Substitutions in a nanobody directed against an Arthrobacter CdiI immunity domain protein

The target was a CdiI immunity protein domain-containing protein from Arthrobacter, of which the sequence used may represent a single domain. Its binding site comprised the helical residues Y7, L34, E35, D37, A38 and H41 and the loop residues L43, A44 and P45.

Target sequence: MQFETAYTAMTTSFLTLREVHLHYLNSGGSFDELEVDAYLHGLAPLPREERNCLAQALNELLDDLLAAGLPACAARATYSGSFPADGDQGVGRVDATVAGGTVLG

The binder was a nanobody (VHH) of 118 residues, numbered here sequentially rather than by an antibody convention.

Starting sequence: QVQLVESGGGLVQAGGSLRLSCAASGSGARILFMGWYRQAPGKQRDFLAVINEGGRTAYADSVKGRFTISRDNAKNTAYLQMNSLKVEDTAVYYCAAVDDRDPGFPYWGQGTQVTVSS

A model of the two together, with the target as the first chain:
Amino acid sequence: MQFETAYTAMTTSFLTLREVHLHYLNSGGSFDELEVDAYLHGLAPLPREERNCLAQALNELLDDLLAAGLPACAARATYSGSFPADGDQGVGRVDATVAGGTVLG
Amino acid sequence: QVQLVESGGGLVQAGGSLRLSCAASGSGARILFMGWYRQAPGKQRDFLAVINEGGRTAYADSVKGRFTISRDNAKNTAYLQMNSLKVEDTAVYYCAAVDDRDPGFPYWGQGTQVTVSS
Repeated sequence: MQFETAYTAMTTSFLTLREVHLHYLNSGGSFDELEVDAYLHGLAPLPREERNCLAQALNELLDDLLAAGLPACAARATYSGSFPADGDQGVGRVDATVAGGTVLG
Repeated sequence: QVQLVESGGGLVQAGGSLRLSCAASGSGARILFMGWYRQAPGKQRDFLAVINEGGRTAYADSVKGRFTISRDNAKNTAYLQMNSLKVEDTAVYYCAAVDDRDPGFPYWGQGTQVTVSS
């Protein structure tokens, strides 16, 4: 489940929702803090591009922590899809069946 | 620990209204989120609405303007007011909640049937 890896990356690295959401917005995300928070807790869906934007923002924050010599989650936030060749260059393809806005992992 | 019990489902004519309730119980639980979902036969579960402790809400586009989520924190209870019901709203409706002690793992109710007749 993509949200679980993002949640684990955030919490194990002691990143706050506010820091993560701000960087997600700076990286091109468009959903508000409540919607991102609900997604990270598994209660609300996000579109594939938004989930991948959030994952990328988290992984960049993990890299910043490591560069600063601070503890960071050993595992990365994961992306939807495994192939970078489709129109969403660098983030892989989503192969998800959506059940009314819920992504099945 | 958290147990969820939905109520308020039933048969209603198109254009009508229903109010669903979801009572969360569990010793010492602080409920961070409560949400409503539905599943029609042969379909996957749909997200409908979510509410946090502060009362901020988000909705699926398909129900904005017709459905309203609310909660009573003193009772650990969420409500879903469903107005202008359509036959397409026929489904089993589920409640979910996340508590602060296990925030990565939602608890789910058993569901309540809503049937909208034309």

All structures and binding effects were computed, and none was measured. Each design was made from, and compared with, the best one obtained up to that point, termed the working design.

(1) V50W/G104S altered V50 in CDR2, which rested on target A38 and L43, and G104 in CDR3, which grazed target F3 and Y7. The variant was predicted to bind far more loosely and was discarded. No reliable pose was obtained. Tryptophan was probably too bulky for the space valine occupied, although G104S may have contributed.

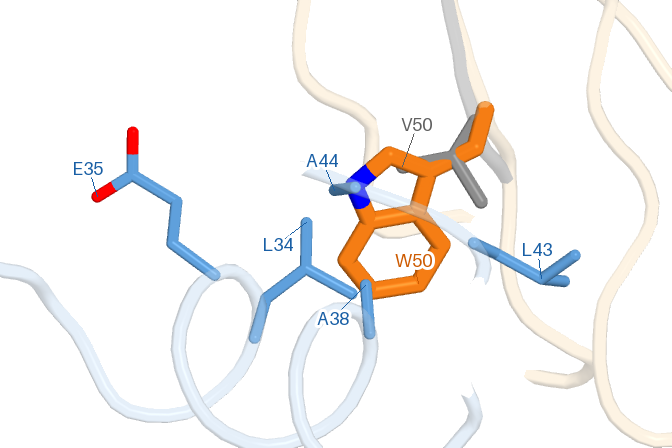
V50W overlaid on the earlier pose, with the old side chain in gray, the new one in orange and target L34, E35, A38, L43 and A44 in blue. Each close-up shows one of several predicted models, with close polar atoms joined by dashes; the description keeps to bonds found in a majority of the models.

(2) V50A/F105L shortened the same valine and replaced CDR3 residue F105, which only brushed target E4. The predicted consequence was greatly weakened binding, and the pair was rejected. The complex could not be placed with confidence. Alanine may have left a gap against target A38 and L43, but its effect was not separated from that of F105L.

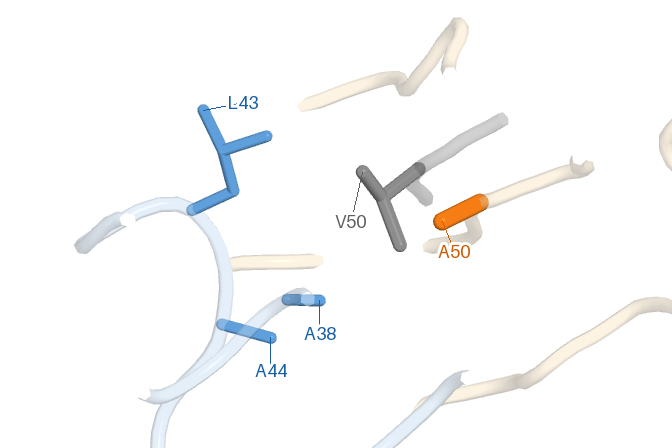
V50A beside target A38, L43 and A44.

(3) F33G removed a CDR1 ring that lay across target L34, D37, A38, H41 and L43. Predicted affinity decreased sharply, so phenylalanine was retained. No dependable pose emerged. Since this was the sole change, position 33 appeared to need a side chain to cover the target helix, and glycine may also have made the binder backbone more flexible.

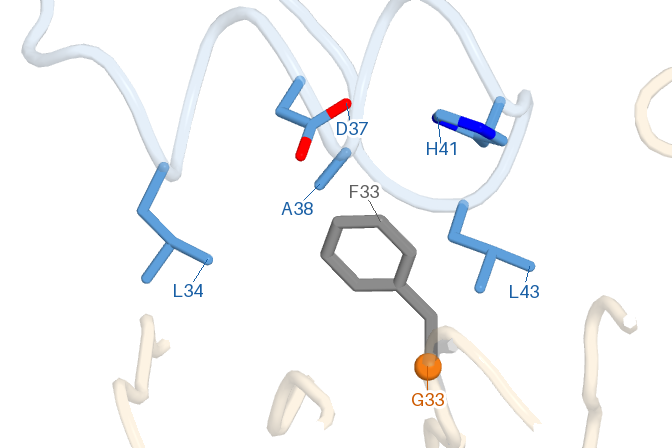
F33G overlaid on the earlier pose, with target L34, D37, A38, H41 and L43.

(4) P103R/P106D replaced two CDR3 prolines, which leaned on target Y7 and L43, respectively. The variant's computed affinity came out behind that of the working design, which stood. Its pose was uncertain. A carboxylate would be a poor partner for the nonpolar target L43, and losing both prolines could have loosened the loop, but neither explanation was isolated.

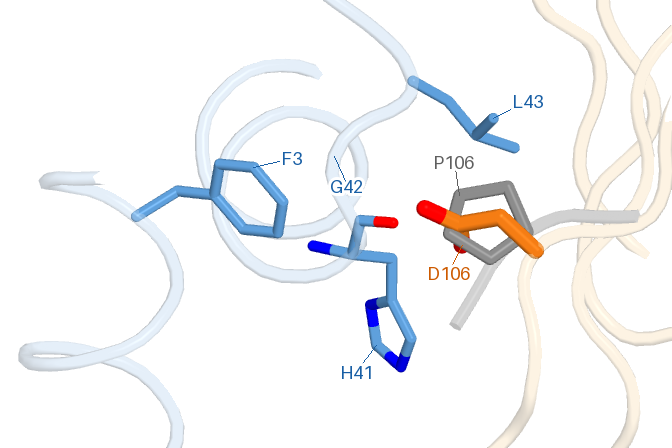
P106D overlaid on the earlier pose, with target F3, H41, G42 and L43.

(5) N52S/F105Y changed N52 in CDR2, which sat against target L34, and F105, with its marginal contact to target E4. Predicted affinity fell, and neither substitution was kept. S52 scarcely reached target L34, while Y105 made no persistent contact with the target. The shorter side chain at position 52 seemed the likelier cause, as it gave up a more substantial contact.

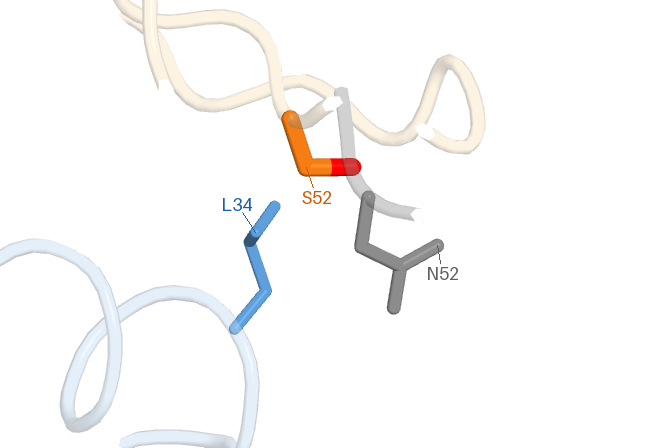
N52S beside target L34.

(6) T57S/A58S concerned neighboring CDR2 residues, both of which grazed target L34, with A58 also grazing target E35. The variant was predicted to bind more tightly and became the working design. S57 remained peripheral, whereas S58 formed a hydrogen bond to target E35. Pairing a hydroxyl donor with this carboxylate was a plausible source of the gain, although the substitutions were made together.

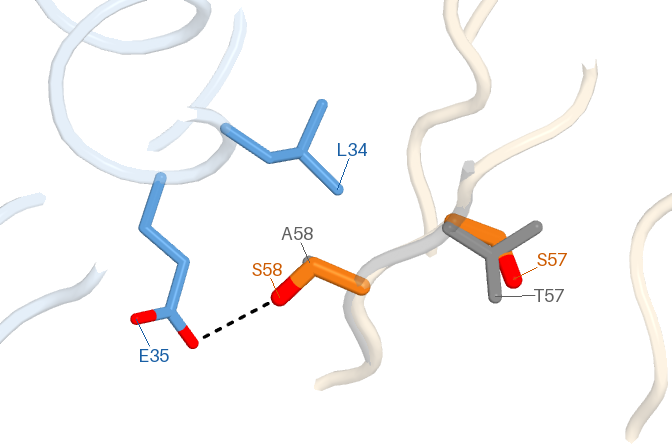
T57S/A58S near target L34 and E35, with the previous binder overlaid on the new pose.

(7) F33L/R56S replaced F33, which now covered target D37, A38, H41 and L43, and CDR2 residue R56, which lay along target L34. The modelled consequence was strengthened binding, and both were carried forward. The pose shifted: L33 retained target D37, H41 and L43, and S56 only skimmed target L34. Binder V50 gained packing against target L34, as did binder S58 against target E35. The smaller side chains may have let CDR2 settle more snugly on the helix, but neither could be credited individually.

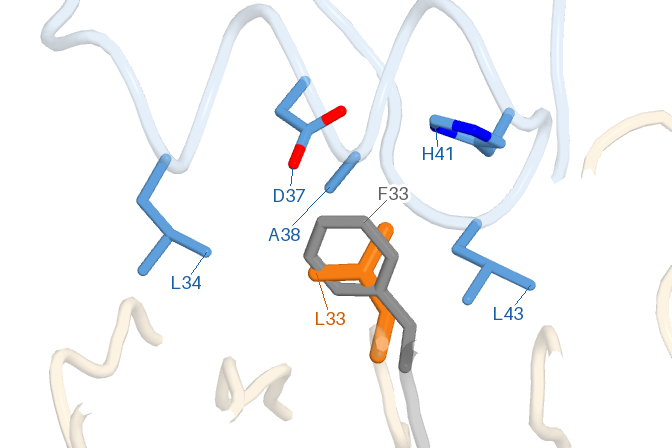
F33L among target L34, D37, A38, H41 and L43.

(8) N52S, now made alone, shortened the asparagine that rested on target L34. Predicted affinity decreased relative to the working design, and N52 was kept. The binder moved, and serine again made only slight contact with that leucine. This supported the reading of design 5: asparagine apparently supplied reach that serine lacked.

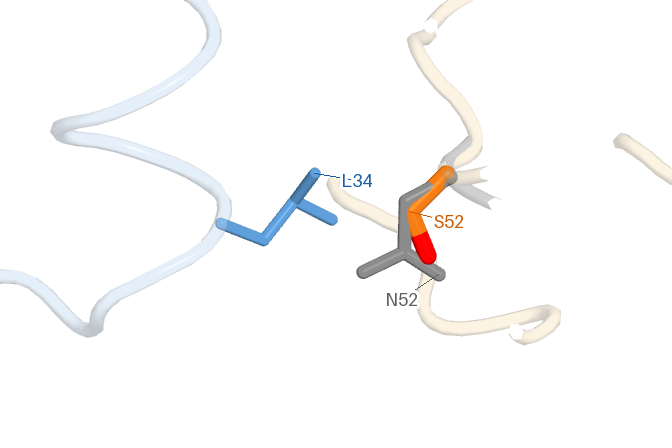
The single substitution N52S next to target L34.

(9) P103E/G104Q altered P103, by then only lightly touching target Y7 and H41, and G104, which brushed target Y7. Computed affinity came out about even, so the working design was unchanged. In a shifted pose, E103 remained marginal and Q104 lay against target Y7. Either that added packing was worth little, or it was offset by the loss of proline.

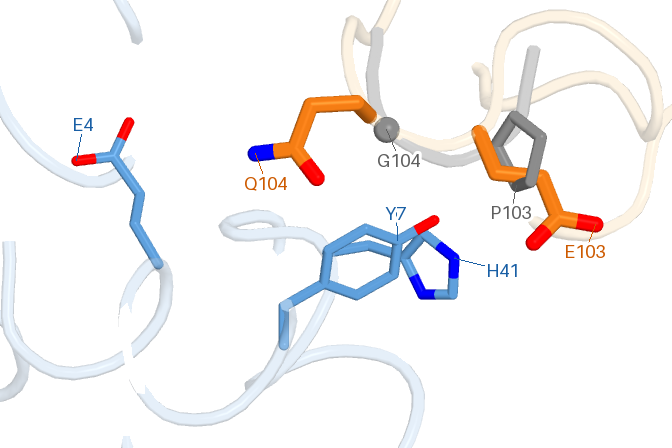
P103E/G104Q with target E4, Y7 and H41.

(10) L33M/V50L lengthened L33, which contacted target D37, H41 and L43, and V50, which contacted target L34 and A38. Predicted affinity fell steeply, and the pair was dropped. No credible pose was found, even though both residues remained hydrophobic. Together with designs 1 and 2, this suggested a strict requirement for size and shape at position 50, although methionine could have shared the responsibility.

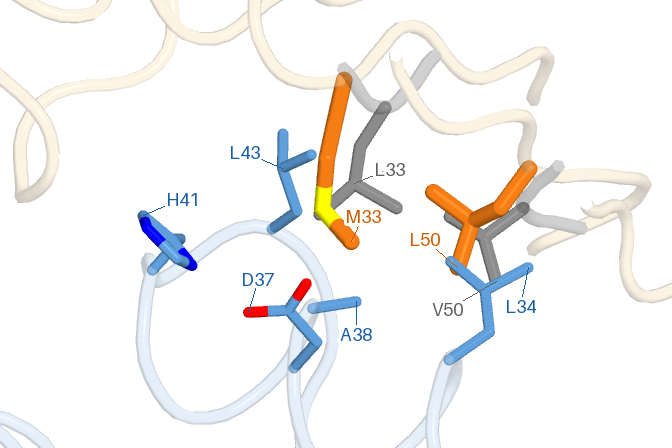
L33M/V50L with target L34, D37, A38, H41 and L43.

(11) N52Y/F105T changed N52, the neighbor of target L34, and F105, which by then had no stable target contact. The variant was predicted to bind much more loosely and was not adopted. Y52 spread over target L34, E35 and A38, binder L32 reached target L34, and T105 made no lasting contact. In the shifted pose, however, binder L33 lost its packing on target H41, and binder V50 lost target L34 and A38. Tyrosine may have gained its contacts by displacing more valuable ones, though F105T could also have disturbed CDR3.

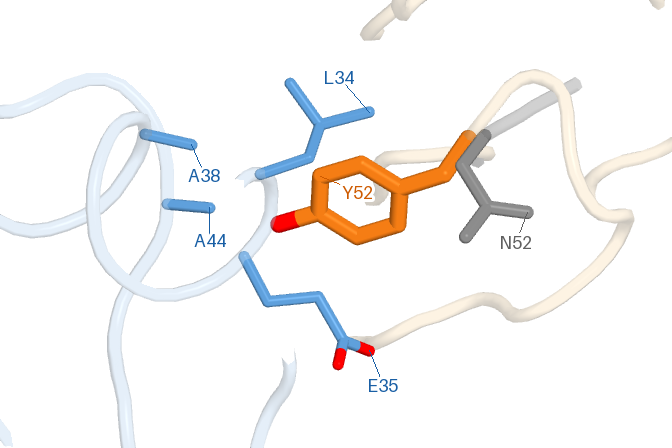
N52Y near target L34, E35, A38 and A44, with the previous binder overlaid on the new pose.

(12) V50Q put an amide in place of the valine nestled against target L34 and A38. The predicted consequence was severely weakened binding, so valine stayed. No trustworthy pose resulted. This single substitution confirmed the sensitivity of position 50 in the predictions. Glutamine is both longer and more polar, and it probably suited neither the space nor its nonpolar surroundings.

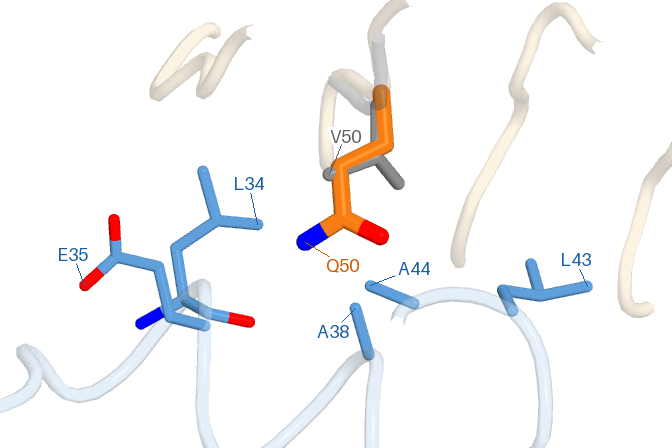
V50Q overlaid on the earlier pose, with target L34, E35, A38, L43 and A44.

(13) P103I replaced the proline that skimmed target Y7 and H41. Predicted affinity was essentially maintained, and the working design kept its proline. Isoleucine made fuller contact with target Y7 without evident benefit. As in design 9, extra packing against this ring seemed insufficient by itself.

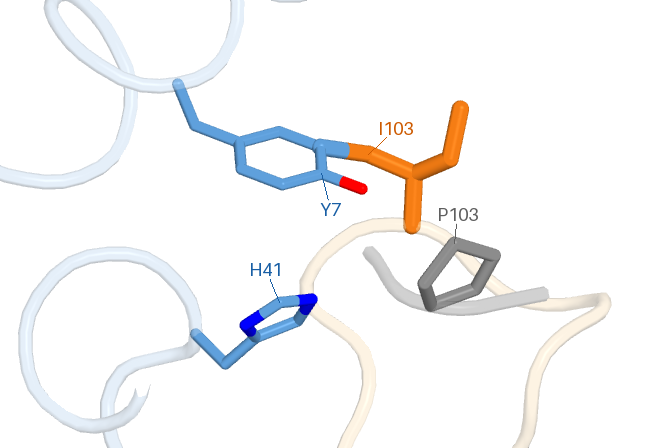
P103I beside target Y7 and H41.

(14) G104D added an acidic side chain where glycine had only grazed target Y7. The variant's computed affinity came out ahead, and it became the working design. With a shift in pose, D104 both lay against target Y7 and hydrogen-bonded to it. A carboxylate is a good acceptor for the tyrosine hydroxyl, which could explain a gain not seen with the glutamine of design 9.

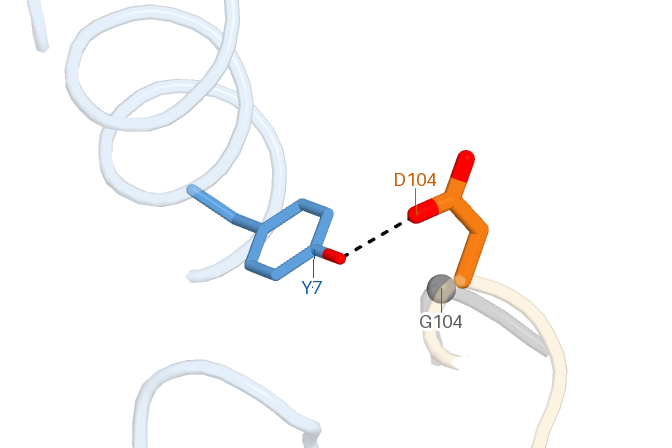
G104D beside target Y7.

(15) I51W enlarged a CDR2 residue that had minimal contact with target L34. Predicted affinity fell, and isoleucine was retained. The pose shifted, but tryptophan touched target L34 just as lightly, so the contacts did not explain the loss. This position usually faces the nanobody core, where added bulk may have distorted CDR2.

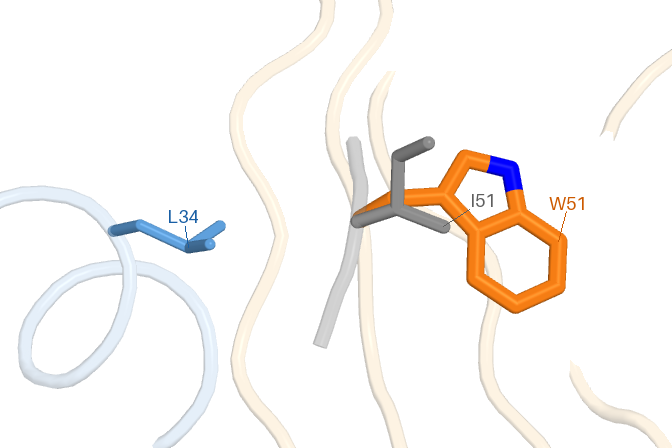
I51W near target L34.

(16) D104N neutralized the aspartate that rested on and hydrogen-bonded to target Y7. The variant was predicted to bind more loosely, and D104 was kept. Asparagine preserved the packing but not the hydrogen bond, and as the pose moved, binder S56 lost the packing it had by then regained on target L34. Because the two side chains are similar in size, the comparison pointed to the charged acceptor as the useful feature.

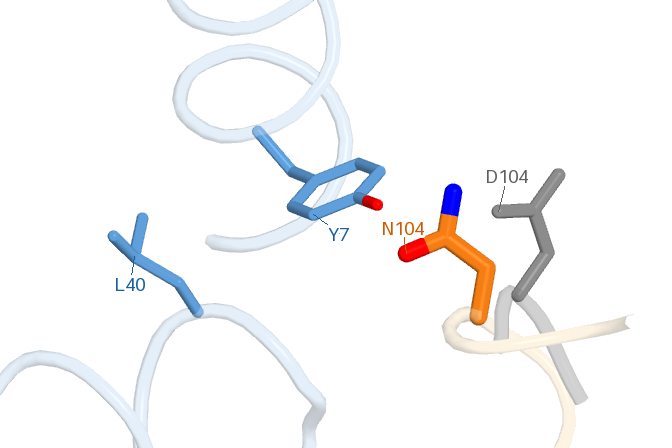
D104N near target Y7 and L40, with the previous binder overlaid on the new pose.

(17) S58A/D104G restored the starting residues at the positions hydrogen-bonded to target E35 and Y7, respectively. The modelled consequence was weakened binding, and the reversions were rejected. A58 still lay against target E35 but could not bond to it, G104 hardly reached target Y7, and binder S56 drew away from target L34 in a shifted pose. The result was consistent with both bonds being useful, although reversing the gain of design 14 could have explained it alone.

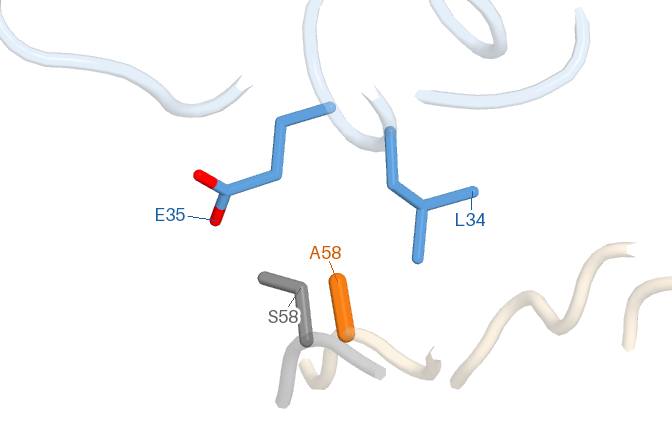
S58A beside target L34 and E35.

(18) S56T/P103F enlarged S56, which rested on target L34, and P103, which brushed target Y7 and H41. Predicted affinity decreased greatly, and neither substitution was adopted. The pose changed, with T56 still against target L34 and F103 making no consistent target contact. These contacts did not account for so large a loss. Glutamate and isoleucine had been tolerated at position 103, so the aromatic ring, the branched threonine or both may have been poorly accommodated.

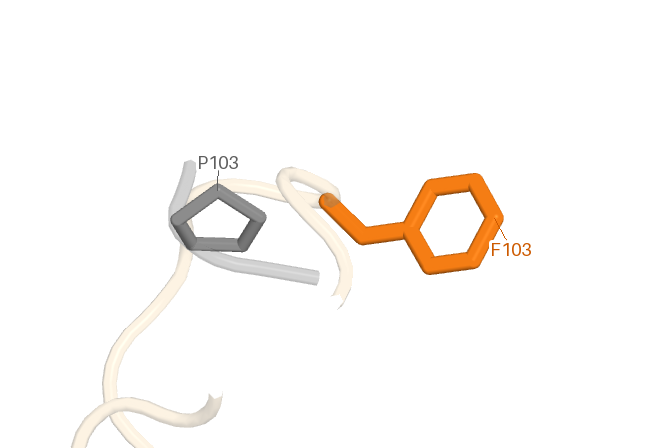
P103F, with the previous binder overlaid on the new pose and no target residue close enough to be drawn.

(19) S57T returned threonine to a position that only grazed target L34. Predicted affinity stayed about level, and the working design retained serine. Contact remained slight despite a shift in pose. This indifference suggested that A58S had supplied the gain in design 6.

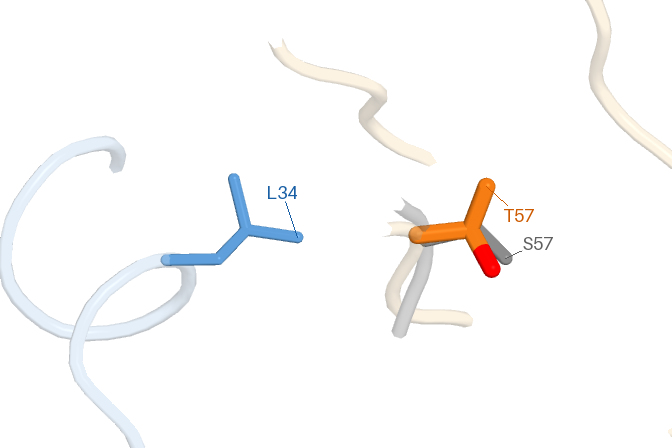
S57T near target L34.

The best design overall was design 14, which carried F33L/R56S/T57S/A58S/G104D. It was predicted to bind far more tightly than the starting nanobody, and its interface was modelled with confidence.

Final sequence: QVQLVESGGGLVQAGGSLRLSCAASGSGARILLMGWYRQAPGKQRDFLAVINEGGSSSYADSVKGRFTISRDNAKNTAYLQMNSLKVEDTAVYYCAAVDDRDPDFPYWGQGTQVTVSS

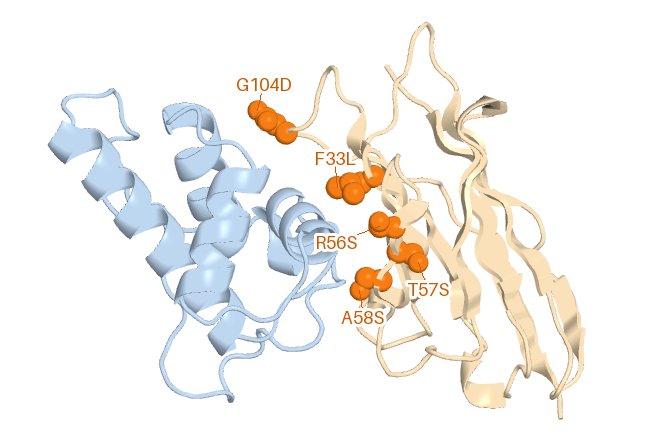
The final complex, with the target in pale blue, the binder in pale orange and the side chains that differ from the start as orange spheres.

Taken together, the predictions favored a closely fitted, largely nonpolar center. This called for valine at binder position 50 against target L34 and A38, leucine at 33 against target D37, H41 and L43, and a medium-sized asparagine at 52 against target L34. Binder V98 lay on target H41 and L43, P106 on target L43, and F47 on target A44 and P45, while binder Y37 packed against target L43 and hydrogen-bonded to its backbone. None of these last four was tested alone.

Around this center, the predictions favored short polar side chains with specific partners: serine at binder position 58 for target E35 and aspartate at 104 for target Y7. Serine at 56 accompanied a gain, position 57 accepted serine or threonine, and extra packing from 103 brought no benefit. They disfavored glycine at 33, serine at 52, tryptophan at 51, loss of the carboxylate at 104 and every replacement tried at 50. On evidence from paired substitutions only, aromatic residues at 52 or 103 and charges in place of both CDR3 prolines were also best avoided.